Side-chain preferences of a minibinder against a putative monooxygenase

The target was a putative monooxygenase, or possibly one domain of it, with this sequence: MTYLLQVDFKMNGPFGDEMAEAFTDLAKSINEEDGFMWKVWTENPETNEAGGIYMFETKETAEKYLNMHSKRLSGFGVTDLNAKIFAINSKLTAINKGPIN

The starting design was a helical minibinder of 84 residues: MSKKELKKEHERQIRKGIRELSNFIRNMASGEEDYSPSDLRLAIKMTKYYLRKYGDKNSKFYKKAKKKAEKYFKELEKLIEELQ

This is the structural model for those sequences.
């Protein structure tokens, strides 16, 4: 069963194309993480928030990544990290064609 | 936001980035954190972004901040080489 990790936190930029420039190496590195399936990078420059929605093959791989990523974010002074891991309701998600594979 | 308030906010963001670089270096030197080379490279990129985006190249603040940041960049790059 796949697991969703959702993360958000305050960040005063970069956003948009500048976010893409700054975070390209991080984005590539995530492809190598155990159990990683995909990520949607999220941002809100009106509220100065950034984050992501991640899909992992197992709960354990989602937890492993979150533990490591939380430490990285703490190094950048993130103190308001909101992070949650959810199982996917596969029957309901399939009806709406969510990307569970 | 006034120009004066915006300038103060930009300087605060630059100071925060530089302080975070010093924290990465300190935490690595103490052995309390085990950051990867890619983590350290991201830290460098973020501070370079703040300097480029928010810095006033003609200000005394910027000149001092850039010099301090470049010193930390060299220290972080050396750490990255030692980890590879």
């Amino acid at each position: 069963m796949t697991y969703l990790l959702q993360v958000d936190f305050k960040m005063n930029g970069p956003f948009g194309d500048e976010m893409a420039e700054a975070f390209t190496d991080l984005a590539k590195s995530i492809n190598e993480e155990d159990g990683f399936m995909w990520k949607v990078w999220t941002e809100n420059p009106e509220t100065n928030e950034a984050g992501g929605i991640y899909m992992f093959e197992t709960k354990e791989t989602a937890e492993k990544y979150l533990n490591m990523h939380s430490k990285r974010l703490s190094g950048f002074g993130v103190t308001d990290l909101n992070a949650k891991i959810f199982a996917i309701n596969s029957k309901l998600t399939a009806i709406n064609k969510g990307p569970i594979n | 936001m006034s120009k004066k308030e915006l300038k103060k906010e930009h300087e605060r963001q630059i100071r925060k980035g530089i302080r975070e670089l010093s924290n990465f270096i300190r935490n690595m030197a103490s052995g309390e954190e085990d950051y990867s080379p890619s983590d350290l490279r991201l830290a460098i990129k973020m501070t370079k972004y703040y300097l480029r985006k928010y810095g006033d190249k003609n200000s005394k603040f910027y000149k001092k901040a850039k010099k301090k940041a470049e010193k930390y960049f060299k220290e972080l790059e050396k750490l990255i080489e030692e980890l590879q």

The site on the target combined a loop around N12, G13 and P14, a helical stretch including E18, F23 and D25, and another carrying R72, G75 and F76. The binder met it with helices 1 and 2. Each candidate was made from the best design so far, the incumbent, and compared with it. All structures and binding effects reported here, however plausible, were computed rather than measured.

With A to L at position 43 of the binder, predicted binding was essentially unchanged. Both side chains rested against target F76 from helix 2, so the extra hydrophobic bulk appeared to fit without adding anything useful. The starting design remained the incumbent.

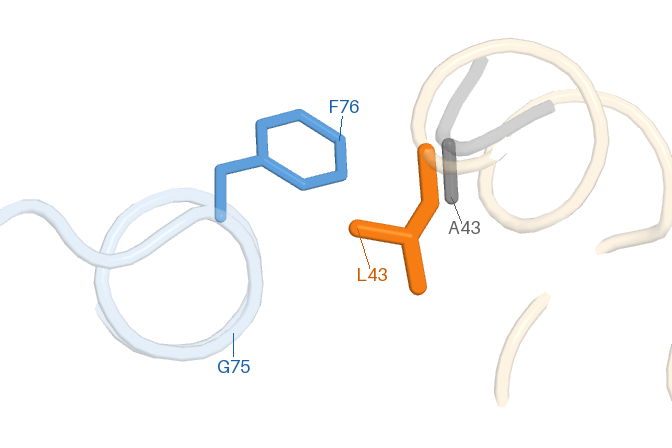
A to L at position 43 beside target G75 and F76, with the old side chain gray, the new one orange and target residues blue. In every panel, a dashed line is a polar contact in that particular model; only those that persist from model to model count as bonds in the text.

K to A at position 45 together with Y to R at position 49 was predicted to be detrimental. On helix 2, K45 had formed a salt bridge with target D25, and Y49 had lain against target P14 and E18. The candidate could not be placed reliably on the target, leaving its contacts unknown and neither mutation separately accountable. Both were dropped.

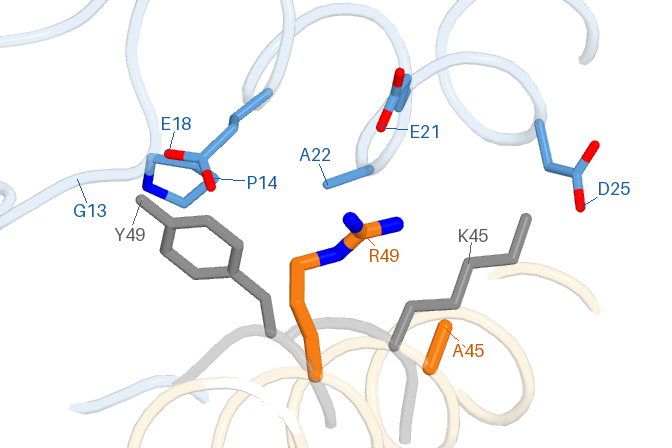
K to A at position 45 and Y to R at position 49, near target P14, E18 and D25.

Introducing Y to K at position 35 produced no clear shift in computed binding. This loop tyrosine had only grazed target K71 and G75, and the lysine found no lasting partner. The salt bridge from binder K45 to target D25 also disappeared, suggesting that it was dispensable. The incumbent stood.

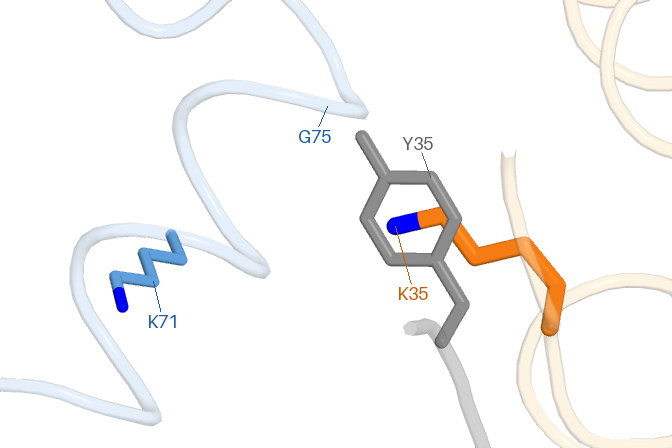
Y to K at position 35, near target K71 and G75.

Y to T at position 54 made little difference to predicted binding and was not kept. The helix 2 tyrosine had hydrogen-bonded to the backbone of target N12, whereas the shorter threonine made no steady contact. That bond apparently contributed little in this design.

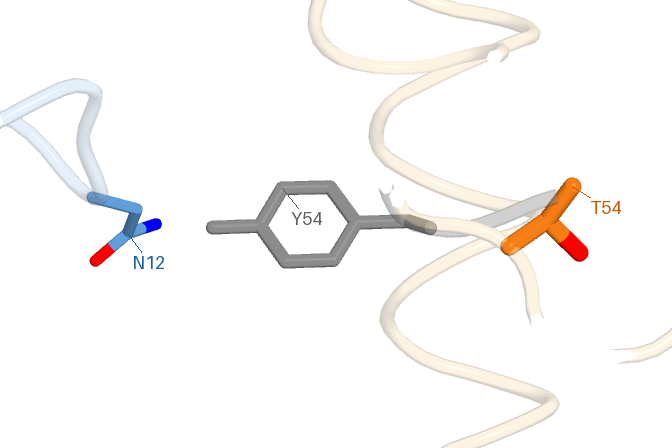
Y to T at position 54, near target N12.

The candidate carrying L to E at position 42 was classed by the prediction as affinity-reducing and was discarded. The leucine, on helix 2, had packed against target F76; with glutamate, no dependable binding arrangement emerged. A likely reason was the cost of pressing a carboxylate, which prefers water, against a nonpolar ring.

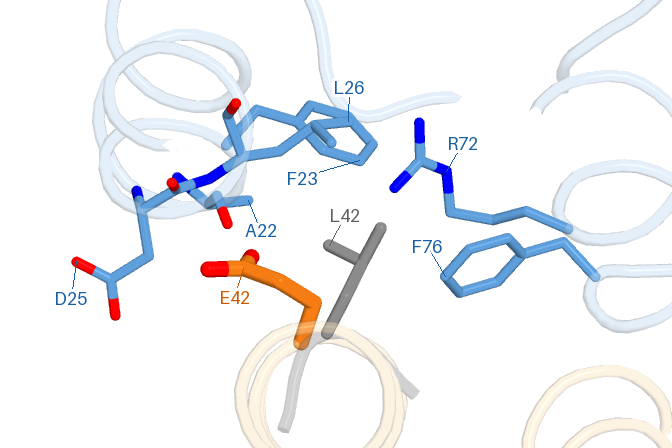
L to E at position 42, among target F23, L26, R72 and F76.

Modelling indicated that E to D at position 9 with F to L at position 24, both on helix 1, left binding about the same. Neither acid at position 9 engaged the target steadily. F24 had touched target G75 and F76, while the smaller leucine retained only G75, at no evident net cost. Neither mutation was carried forward.

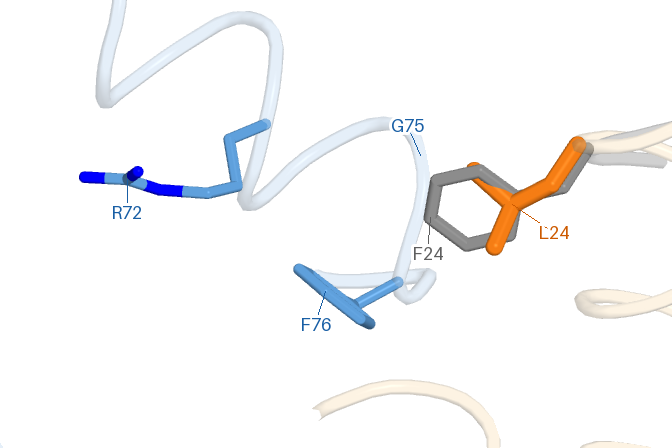
F to L at position 24, near target R72, G75 and F76.

When D to E at position 39 was made, predicted binding improved, and the candidate became the incumbent. Both acids, on helix 2, packed against target R72 and formed a salt bridge with it, so glutamate's extra methylene may simply have allowed better geometry. Elsewhere, binder K45 lost its bridge to target D25 and binder R52 gained one to target E18, although the latter had also appeared in neutral candidates.

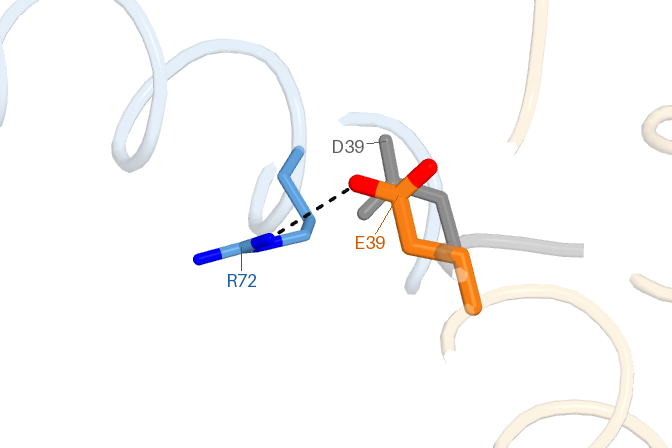
D to E at position 39, near target R72.

K to V at position 45 was expected to impair binding relative to the new incumbent. The lysine had hydrogen-bonded to the backbone of target E21 and touched A22. Valine contacted target A22 and F23 in a shifted pose, in which binder F24 left target G75 and F76 for R72. A short nonpolar side chain here may have favored a poorer seating of the whole binder. K45 was retained.

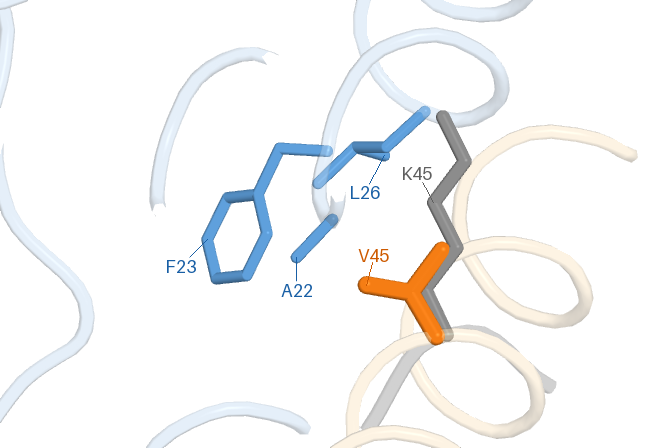
K to V at position 45, near target A22, F23 and L26, with the old binder laid onto the new pose.

Introducing K to I at position 45 with Y to M at position 49 brought a decline in computed binding, and the pair was rejected. The binder sat differently: I45 met target F23 and L26 instead of E21 and A22, and M49 met target M11 instead of G13, P14 and E18. This echoed the displacement seen with valine, although the two mutations could not be separated.

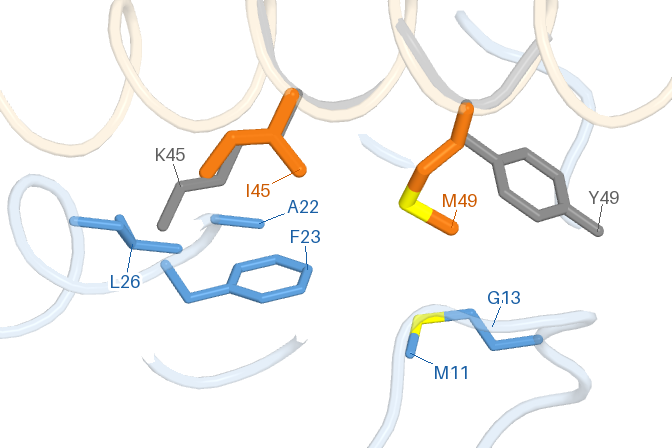
K to I at position 45 and Y to M at position 49, near target M11, F23 and L26, with the old binder laid onto the new pose.

S to M at position 38 made predicted binding stronger and was carried forward. From helix 2, serine had reached only target D25, whereas methionine also reached L26. Its long, flexible side chain probably covered nonpolar surface that serine had left exposed.

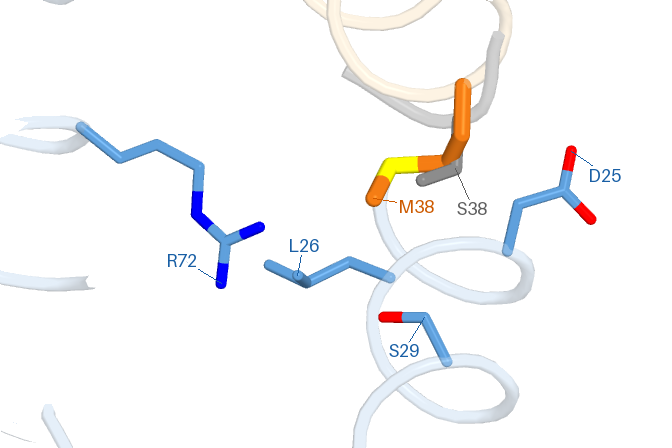
S to M at position 38, near target D25, L26, S29 and R72.

Y to I at position 49 was classed as sharply reducing predicted affinity and was dropped. The tyrosine had spanned target G13, P14 and E18, while isoleucine touched P14 and A22, and binder Y54 stopped packing against target N12. Flat aromatic rings often sit well against glycine and proline, a fit that branched isoleucine presumably could not reproduce.

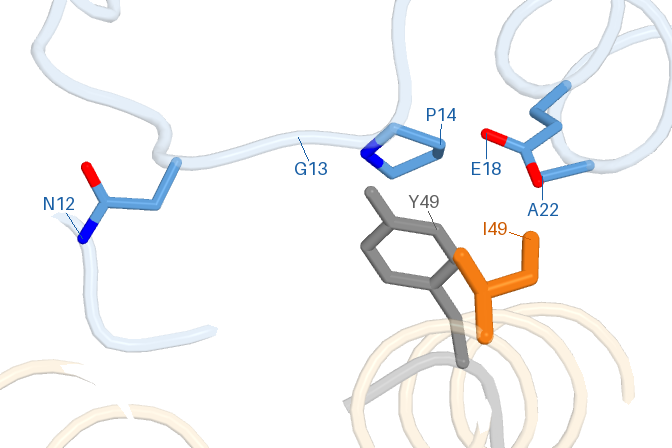
Y to I at position 49, near target G13, P14, E18 and A22.

Modelling indicated that Q to I at position 13 with E to V at position 20 greatly strengthened the interface, and both helix 1 mutations entered the incumbent. Position 13 exchanged a hydrogen bond to target N12 for packing against it. Position 20 gave up a hydrogen bond to the backbone of target G77 but stayed against F76, and binder M46 gained contact with target M11. Replacing a charge beside F76 with a nonpolar group plausibly helped, but neither mutation was tested alone.

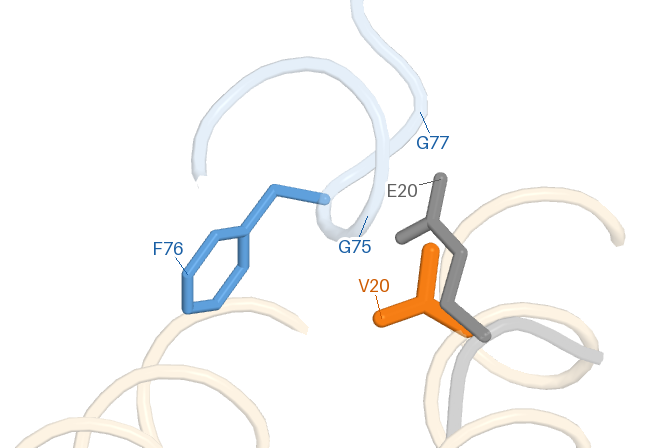
E to V at position 20, near target G75, F76 and G77.

With A to S at position 43, predicted binding stayed about level, and alanine was retained. Both small side chains only brushed target F76. Taken with the leucine result, this suggested a tolerant position at the edge of the contact.

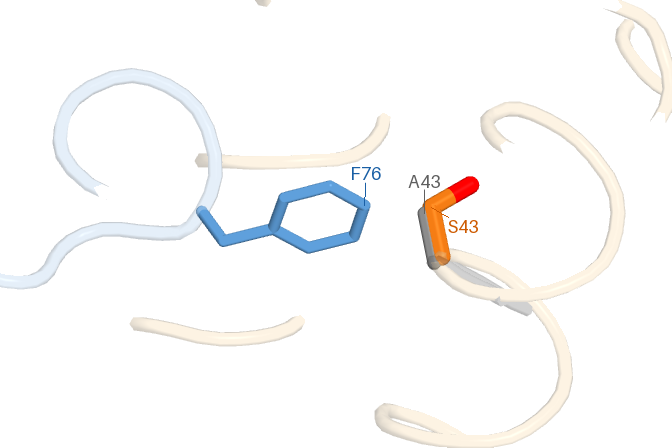
A to S at position 43, near target F76.

I to L at position 25 was predicted to be neutral and was not adopted. Neither side chain at this helix 1 position held a contact with the target, so exchanging similar hydrophobic residues presumably left the interface undisturbed.

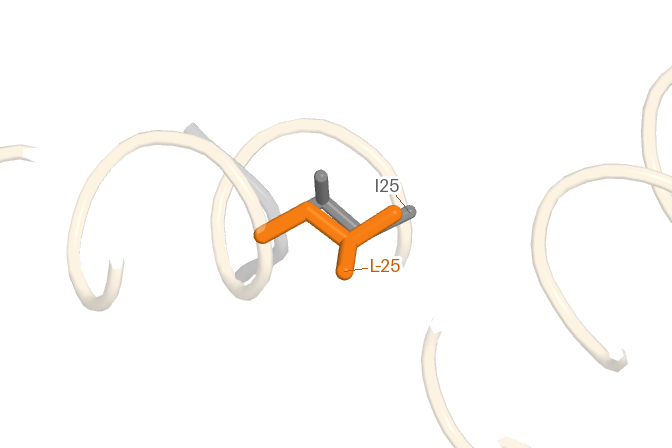
I to L at position 25, with no target residue close enough to be drawn.

Introducing Y to I at position 49, now alongside I13 and V20, again lowered computed binding. Isoleucine kept the tyrosine's contact with target P14 but not G13, and binder Y50 and Y54 both ceased to pack against target N12. Gains elsewhere, including a salt bridge from binder K53 to target E18, apparently did not compensate. Y49 stayed.

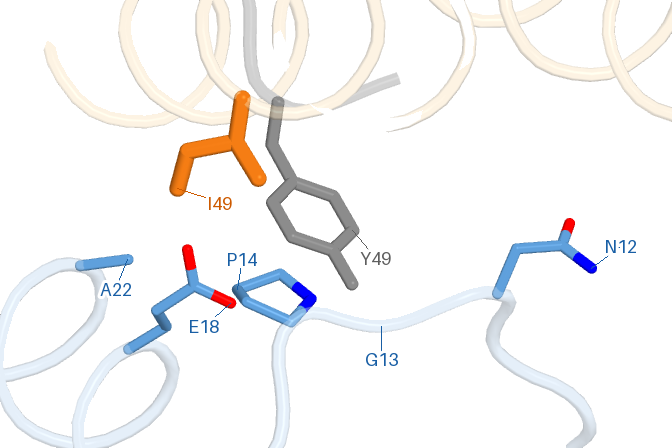
Y to I at position 49, near target N12, G13, P14 and E18.

M to A at position 38 with E to D at position 39 made predicted binding weaker, and the incumbent stood. Alanine kept target D25 but lost L26, and aspartate only skimmed target R72 and F76, without the salt bridge. The individual effects were unresolved, but the result agreed with the earlier gains from longer side chains at both positions.

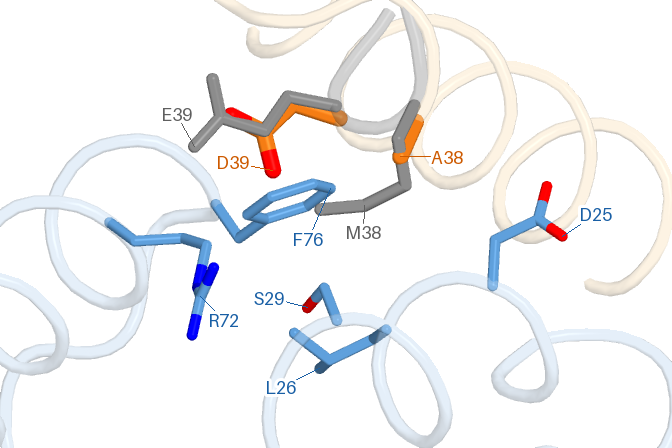
M to A at position 38 and E to D at position 39, near target D25, L26, R72 and F76.

The best design overall combined Q to I at position 13, E to V at position 20, S to M at position 38 and D to E at position 39. It was predicted to bind far better than the start, with a confidently modelled interface, and had this sequence: MSKKELKKEHERIIRKGIRVLSNFIRNMASGEEDYSPMELRLAIKMTKYYLRKYGDKNSKFYKKAKKKAEKYFKELEKLIEELQ

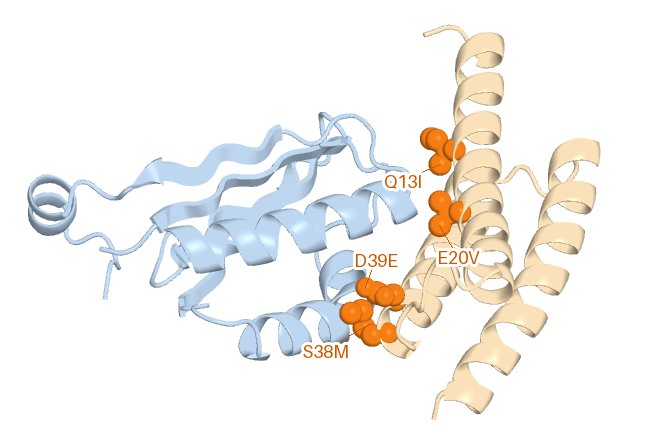
The whole final complex, with the target pale blue, the binder pale orange and side chains that differ from the start as orange spheres.

Overall, the predictions favored nonpolar cover for target F76, supplied by binder V20, F24 and L42, with L42 and M46 also meeting target F23. They favored a long hydrophobic side chain at binder position 38 to reach target L26, and glutamate over aspartate at position 39 to pair with target R72. Along the target loop, the preferred design placed Y49 against target G13 and P14, and I13 against target N12, although the benefit of I13 was established only jointly with V20.

Binder positions 25, 35, 43 and 54 tolerated the mutations tried, as did 9 and 24 together. The predictions argued against an acid at position 42, against shortening positions 38 and 39 together, and against replacing the long polar lysine at position 45 or the aromatic ring at position 49 with a branched aliphatic side chain.